Substitutions in a nanobody against a Wallemia glutaredoxin domain protein

The target is a glutaredoxin domain-containing protein from the fungus Wallemia ichthyophaga, and the sequence used here may be just one domain of it.

Target sequence: MSEAESFIDSMLSHHLIAVVVYSSIPACQAVLDNISLLQIRSKDLVILDLDEFDGEEATELRQYLYKITHRYDMPFVFFRGTDIPSVYGVDKGDFYFSELQQQLYRNGRQ

Starting nanobody (VHH): QVQLQESGGGLVQPGGSLRLSCAASGTLIEFNTVGWYRQAPGKERELVASILPLGSTSYAESVEGRFTISRDNVKNTLYLQMNSLKPEDTAMYYCRDLKFGSWGQGTQVTVSS

Predicted starting complex, target first:
């Protein structure tokens, strides 16, 4: 298991919600903006910005994300370690806001 | 809410050593880019050292080789080991989450003979 794979597994196991973005991509920023409206506790939310990493590290992280989700499109949103794949042709910000709001209500967050 | 509390500052002679601590709550520093800044009187805050989520470190040229940033993920605490201290290292030292950073209260380091 590579360092990148171990990091992602650990990140997903420690956070209720994990969001992986390239901050330079407008669709990712739209999702971040909408998720911020849910006021998720900081202990429950992690945002991993691949733009912070060098190209090789970012590639390794993204390759592992593909292995576990079978998709490359940004952003990734995970709830309890499982990705919430978006539906083709929808506004990702609205989609992930609605999905997370539903999950948070149904599951009672801590 | 993310809270950061610096400690470990003090008065030390040139050539001495200090270890600063930053206890974090409300976030896990293991998964965030975190670092130390300092501010001397009359100067702007400057980044002294940072550590990325995967462990890569970066240092200001003025402290490289003398300061070491590290973290303890069990205690959720960031450290700055400062060796070979010089009078120009005198400043208030702050830790910060560089992505979602709020400032802590800081800890004073004074290096004088």
């Amino acid at each position: 298991m590579s360092e990148a794979e171990s990091f992602i597994d650990s990140m997903l196991s420690h956070h209720l919600i994990a969001v992986v973005v390239y901050s330079s991509i407008p669709a990712c920023q739209a999702v971040l903006d909408n998720i911020s409206l849910l006021q998720i506790r900081s202990k429950d939310l992690v945002i991993l910005d691949l733009d912070e990493f060098d190209g090789e590290e970012a590639t390794e992280l993204r390759q592992y994300l593909y292995k576990i989700t079978h998709r490359y499109d940004m952003p990734f949103v995970f709830f309890r370690g499982t990705d919430i794949p978006s539906v083709y042709g929808v506004d990702k910000g609205d989609f992930y806001f609605s999905e997370l709001q539903q999950q948070l209500y149904r599951n009672g967050r801590q | 809410q993310v809270q950061l509390q610096e400690s470990g500052g003090g008065l030390v002679q040139p050539g001495g050593s200090l270890r600063l601590s930053c206890a974090a709550s409300g976030t896990l520093i293991e998964f965030n880019t975190v670092g130390w800044y300092r501010q001397a009187p009359g100067k702007e805050r400057e980044l002294v050292a940072s550590i990325l989520p995967l462990g890569s470190t970066s240092y200001a040229e003025s402290v490289e080789g003398r300061f070491t940033i590290s973290r303890d993920n069990v205690k959720n605490t960031l450290y700055l080991q400062m060796n070979s201290l010089k009078p120009e290292d005198t400043a208030m030292y702050y830790c910060r989450d560089l992505k979602f950073g709020s400032w802590g209260q800081g800890t004073q380091v004074t290096v004088s003979s």

The site on the target takes in a helical stretch from Glu3 to His14, the adjoining His15, Ser42 and Lys43, a strand from Leu45 to Leu48, and the region from Glu52 to Leu61. Numbering is sequential along each chain and follows no antibody scheme.

All structures and effects on binding described here are a structure prediction model's presumably reasonable guesses, and none has been measured. Each variant is made from and compared with the parent, the best design so far. Substitutions are always in the nanobody.

1. Leu28Arg + Phe31Met + Leu54Ile greatly reduces predicted binding. In the parent, CDR1 Leu28 rests against the target's His14, and CDR1 Phe31 covers its Phe7, Ser10, Met11, His14 and His15. CDR2 Leu54 meets target Glu3, Phe7 and Phe53. The variant cannot be placed reliably on the target. Disturbing several hydrophobic contacts at once may be the cause, but no single substitution can be blamed.

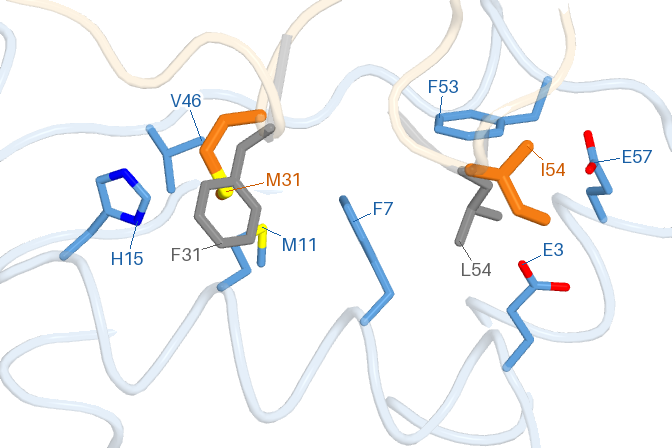
Phe31Met and Leu54Ile, overlaid on the parent's pose near target Phe7, Met11 and Phe53, with old side chains gray, new ones orange and target residues blue. These views use one predicted model apiece and draw its polar contacts as dashes; the text counts only contacts that most of the models share.

2. Thr33Leu + Lys99Asn + Phe100Tyr comes out far behind in the prediction. The parent holds target Glu52 through a hydrogen bond from CDR1 Thr33 and a salt bridge from CDR3 Lys99. Lys99 also bonds to the backbone of target Ile47, against which Phe100 lies. Leucine has no polar group and asparagine no charge, so weaker pairing with Glu52 may contribute, though the variant's placement is too uncertain to tell.

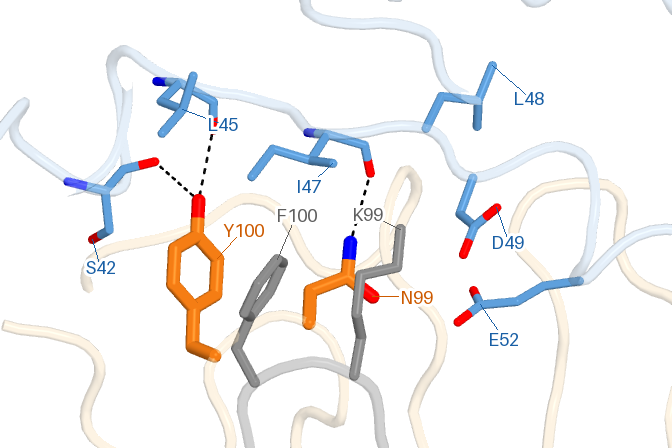
Lys99Asn and Phe100Tyr with target Leu45, Ile47 and Glu52.

3. With Pro53Glu, predicted binding is sharply reduced. The parent's CDR2 Pro53 sits against the target's aromatic Phe7 and Phe53, whereas the variant finds no dependable binding position. A carboxylate is probably a poor fit for this greasy spot, and the loop may also miss the rigidity of proline.

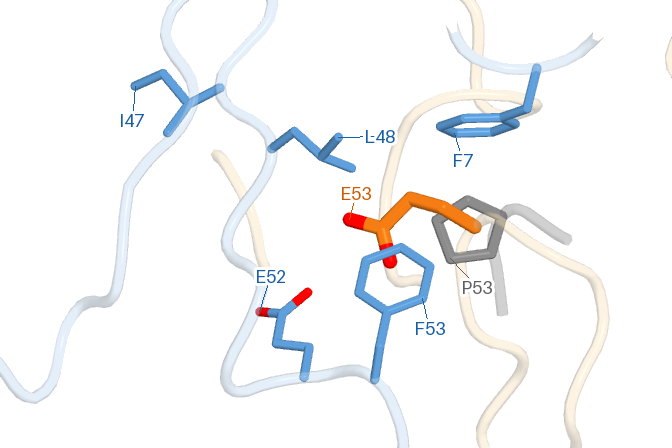
Pro53Glu with target Phe7, Leu48 and Phe53.

4. Gly26Ala also falls far behind in the prediction. The backbone of CDR1 Gly26 hydrogen-bonds to target Ser42 and to the backbone of Lys43, and with alanine the model no longer settles on a complex. Alanine has the same backbone groups, so the loop may need a conformation that it adopts less readily than glycine.

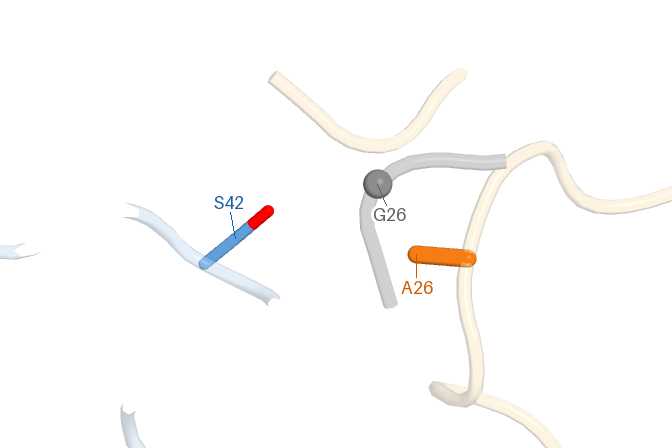
Gly26Ala with target Ser42.

5. Leu98Phe improves predicted binding and becomes the parent. Neither side chain at this CDR3 position makes lasting contact with the target, and the nanobody's Phe31 even loses its contact with target His14. The contacts do not explain the gain, although a larger side chain might support the loop from within.

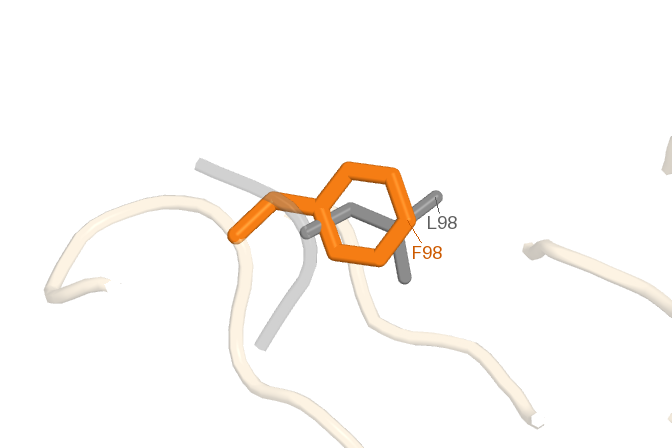
Leu98Phe, with no target residue close enough to be drawn.

6. Leu28Asp + Ser56Lys + Lys99Gln comes out ahead in the prediction, and all three are carried forward. Asp28 only grazes target His14 and His15. In CDR2, Lys56 gives up the serine's hydrogen bond to target Glu57 and lightly brushes Asp54. Gln99 keeps the bond to the backbone of target Ile47, adds one to that of Leu45, and lies along Val46 and Ile47. An amide can both donate and accept hydrogen bonds, which suits an exposed strand edge, but its share of the gain is not isolated.

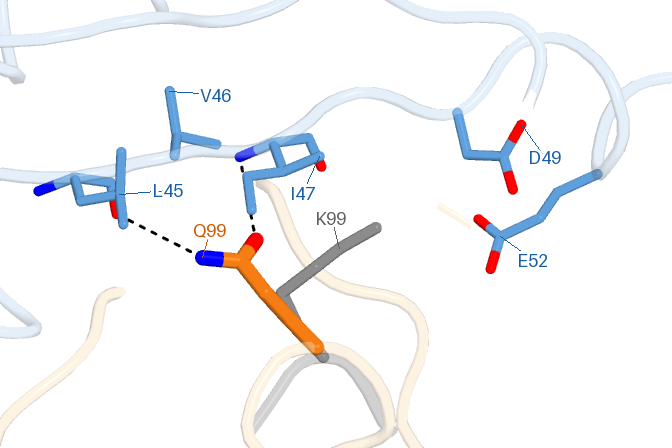
Lys99Gln with target Leu45, Val46 and Ile47.

7. Predicted binding is reduced by Leu54Tyr. The parent's Leu54 nestles among target Glu3, Phe7, Phe53 and Leu61. Tyrosine keeps all of these except Leu61, reaches Ala4 and Glu57, and hydrogen-bonds to the Ala4 backbone. The added contacts do not pay off, perhaps because a long, flat ring fits the hydrophobic hollow less well than leucine.

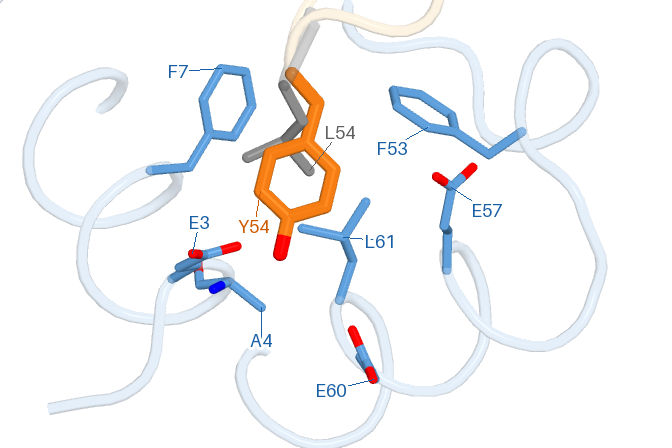
Leu54Tyr with target Glu3, Ala4, Phe7, Phe53, Glu57 and Leu61.

8. Gly26Pro + Phe31Tyr + Leu52Pro ends up far behind in the prediction. Pro26 touches target Ser42 but loses the backbone bonds to Ser42 and Lys43. Tyr31 trades target Ser10 for Val46, and CDR2 Pro52 hardly reaches target Glu52, which the leucine lay against. The nanobody's Thr33 gains a backbone bond to Glu52, but its Leu54 leaves target Phe7 and Leu61, and its Gln99 loses the bond to Leu45. The prolines are plausible culprits, since they restrict the backbone and lack an amide hydrogen.

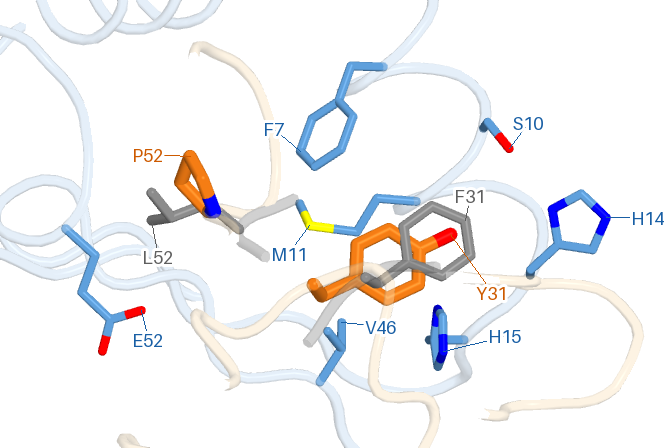
Phe31Tyr and Leu52Pro with target Phe7, Met11, His15, Val46 and Glu52.

9. Phe31Tyr alone leaves predicted binding essentially unchanged, and the parent keeps its phenylalanine. The ring still covers target Phe7, Ser10, Met11 and His15, while the hydroxyl adds hydrogen bonds to Ser10 and His14. Those bonds may only repay the cost of taking the hydroxyl out of water. This result points further toward the prolines as the trouble in variant 8.

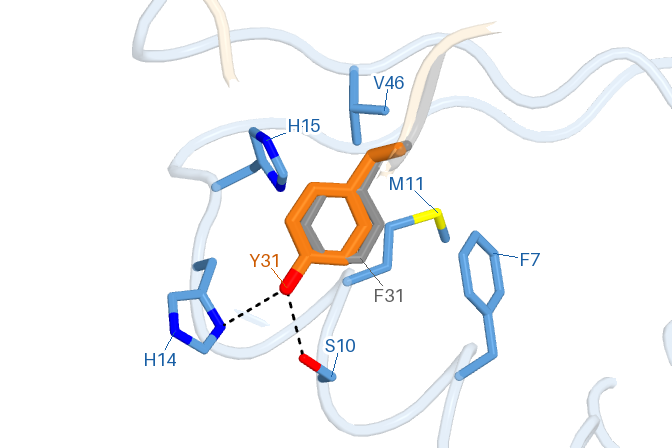
Phe31Tyr with target Phe7, Ser10, Met11, His14 and His15.

10. Asp28Leu improves predicted binding, so the starting leucine returns to the parent. Where aspartate only skimmed target His14 and His15, leucine settles against His14, whose ring presumably suits a nonpolar partner. Variant 6 therefore probably advanced in spite of its aspartate: a successful combination can carry an unhelpful substitution.

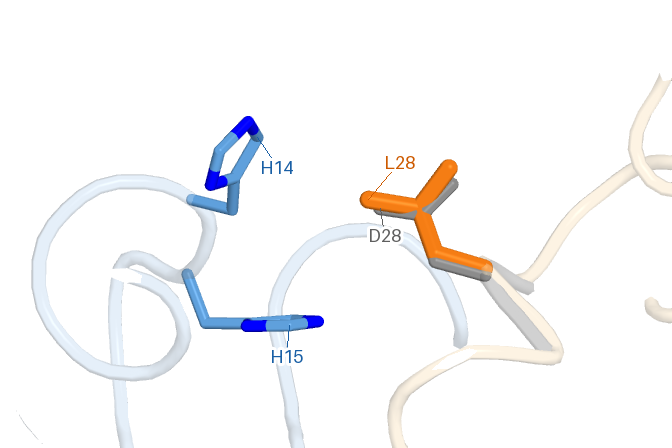
Asp28Leu with target His14 and His15.

11. Thr27Val + Thr33His + Gln99Ser moves ahead in the prediction and is the new parent. CDR1 Val27 loses the threonine's faint contact with target Ser42. His33 preserves the hydrogen bond to target Glu52 and also lays its ring against that residue. Ser99 gives up the glutamine's bonds to the target strand and scarcely reaches Ile47. Meanwhile, the nanobody's Lys56 gains a salt bridge with target Asp54, and its Phe100 meets target Leu45. These gains may outweigh the lost bonds, but the credit cannot be divided.

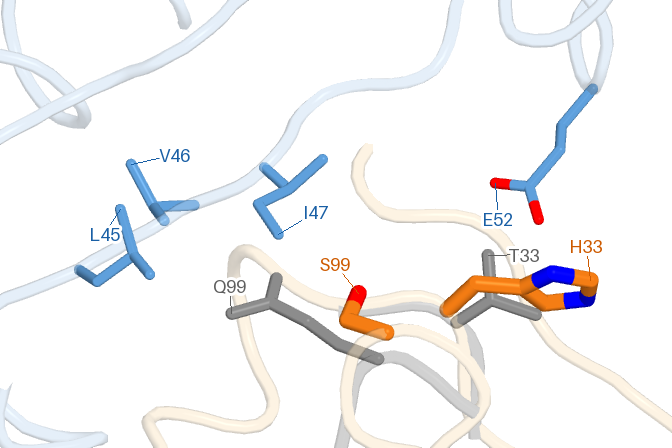
Gln99Ser and Thr33His with target Leu45, Val46, Ile47 and Glu52.

12. Predicted binding drops steeply with Leu28Gly. Glycine has no side chain to set against target His14, and the nanobody's Pro53 also loses contact with target Leu48. Since aspartate was tolerated here with little contact, the size of the loss may reflect a loosened CDR1 as well as the missing leucine.

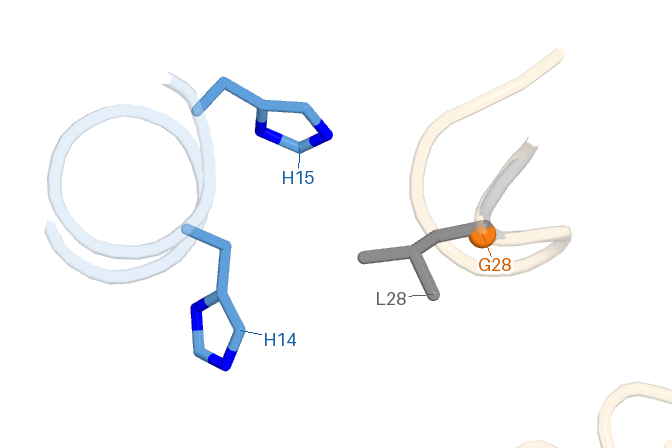
Leu28Gly with target His14 and His15.

13. Leu52Asn comes out behind in the prediction. The parent's leucine lies against target Glu52 and Phe53. Asparagine keeps Phe53 but exchanges Glu52 for a hydrogen bond to Glu57. The nanobody's Leu54 now touches Glu57 too, while its Pro53 loses target Leu48. Nonpolar bulk seems to seat CDR2 better than an added polar bond does.

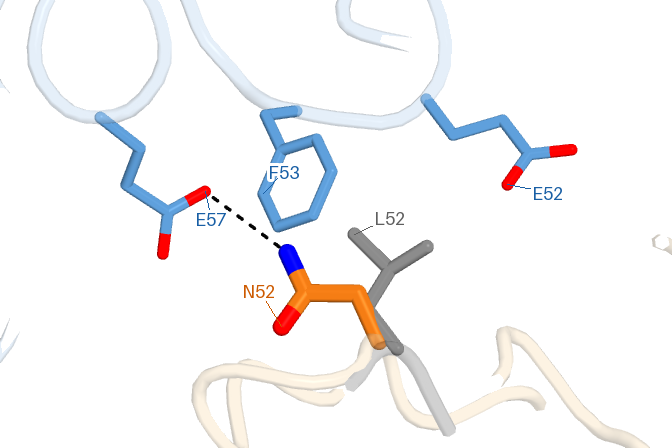
Leu52Asn with target Glu52, Phe53 and Glu57.

14. Asn32Leu reduces predicted binding. CDR1 Asn32 is only marginally in touch with target Val46, and leucine makes no persistent contact at all. So small a change at the interface hardly explains the result; the asparagine may instead help to shape its own loop.

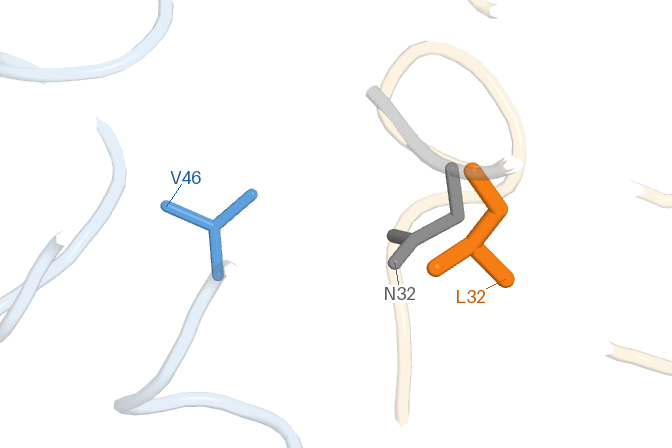
Asn32Leu with target Val46.

15. With Gly26Asn + Phe31Tyr + Leu52Ile, predicted binding is improved, and all three enter the parent. Asn26 retains the backbone bonds to target Ser42 and Lys43. Asparagine adopts glycine-like conformations more easily than alanine or proline, which could explain why it is accepted. Tyr31 keeps the ring's contacts and again bonds to target Ser10 and His14. Ile52 meets target Glu52 and Phe53 as leucine did, while the nanobody's Lys56 loses its salt bridge with Asp54. Tyrosine alone was neutral in an earlier parent, so the source of the gain remains open.

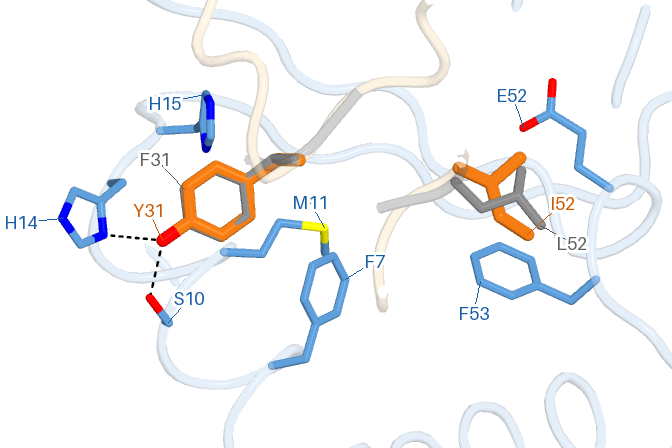
Phe31Tyr and Leu52Ile with target Phe7, Ser10, His14, Glu52 and Phe53.

16. Ser99Asn makes no clear difference to predicted binding, and serine stays. Asparagine restores a hydrogen bond to the backbone of target Ile47, which serine only brushes, so that bond seems to add little in this parent. Its tolerance here also hints that Lys99Asn was not the sole problem in variant 2.

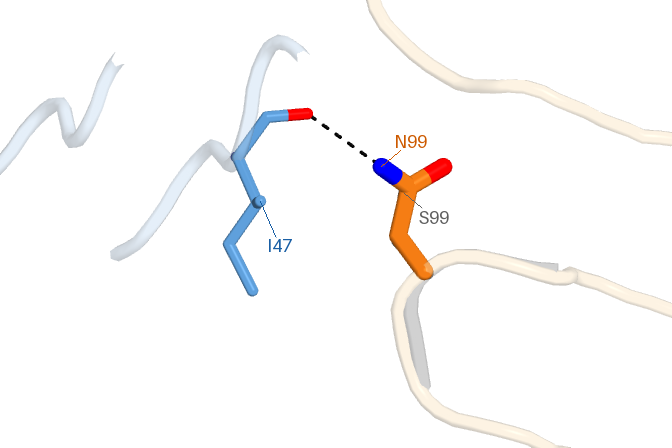
Ser99Asn with target Ile47.

17. Leu28Glu + Leu54Ser + Ser99Tyr greatly reduces predicted binding. Glu28 stays against target His14 and hydrogen-bonds to it, while Tyr99 lies on target Ile47 and bonds to Glu52. Ser54, however, retains only target Phe53, abandoning Glu3, Phe7 and Leu61. The nanobody's Tyr31 also loses target His14, and its Ile52 loses Phe53. The new polar bonds probably cannot make up for the lost packing, although the three effects are not separated.

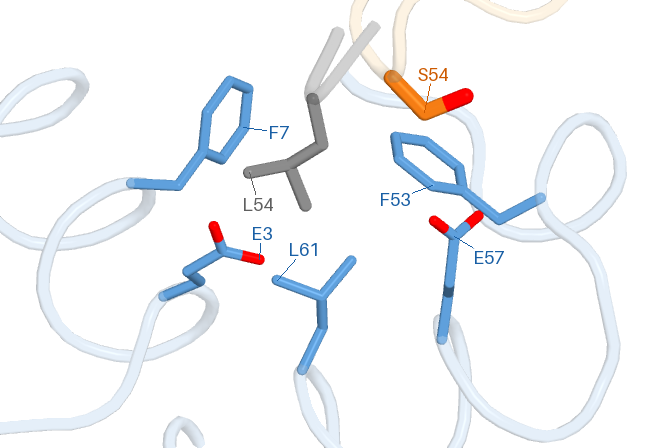
Leu54Ser with target Glu3, Phe7, Phe53 and Leu61.

The best design overall is variant 15, which comes out far ahead of the start in the prediction and has a confidently modelled interface. It carries Gly26Asn + Thr27Val + Phe31Tyr + Thr33His + Leu52Ile + Ser56Lys + Leu98Phe + Lys99Ser.

Final nanobody: QVQLQESGGGLVQPGGSLRLSCAASNVLIEYNHVGWYRQAPGKERELVASIIPLGKTSYAESVEGRFTISRDNVKNTLYLQMNSLKPEDTAMYYCRDFSFGSWGQGTQVTVSS

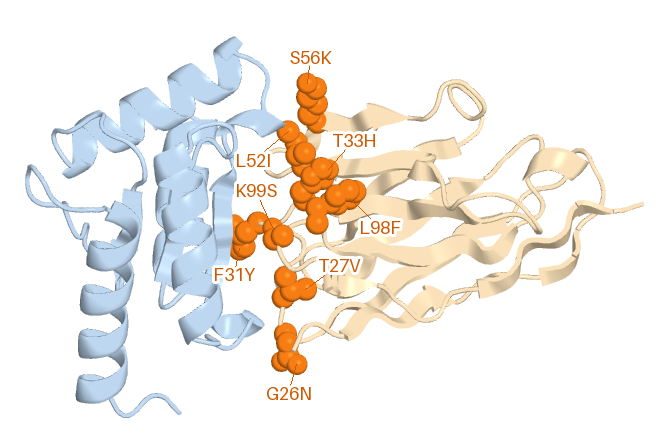
The whole final complex, with the target pale blue, the nanobody pale orange and the side chains that differ from the start as orange spheres.

For this target, the predictions favor a binder that covers the hydrophobic surface around its Phe7 and Phe53. In the nanobody, that means an aromatic ring at 31, proline at 53, leucine at 54 and a branched aliphatic side chain at 52, with leucine at 28 against target His14.

At the edges, they favor glycine or asparagine at nanobody position 26, whose backbone bonds to target Ser42 and Lys43, and a hydrogen-bonding side chain such as histidine at 33, facing target Glu52. The framework's Val2 also bonds to Ser42 through its backbone, and CDR3 Phe100 rests against target Ser42 and Leu45. Position 99 accepts several polar side chains. Phe98 and Asn32 are preferred to leucine despite having little or no contact with the target.

The predictions argue against alanine at 26, glycine or aspartate at 28, asparagine at 52, glutamate at 53 and tyrosine at 54. Proline at 26 or 52 and serine at 54 are also suspect, though they appeared only in combinations. Throughout, an extra hydrogen bond brings little predicted benefit when it comes at the expense of hydrophobic fit.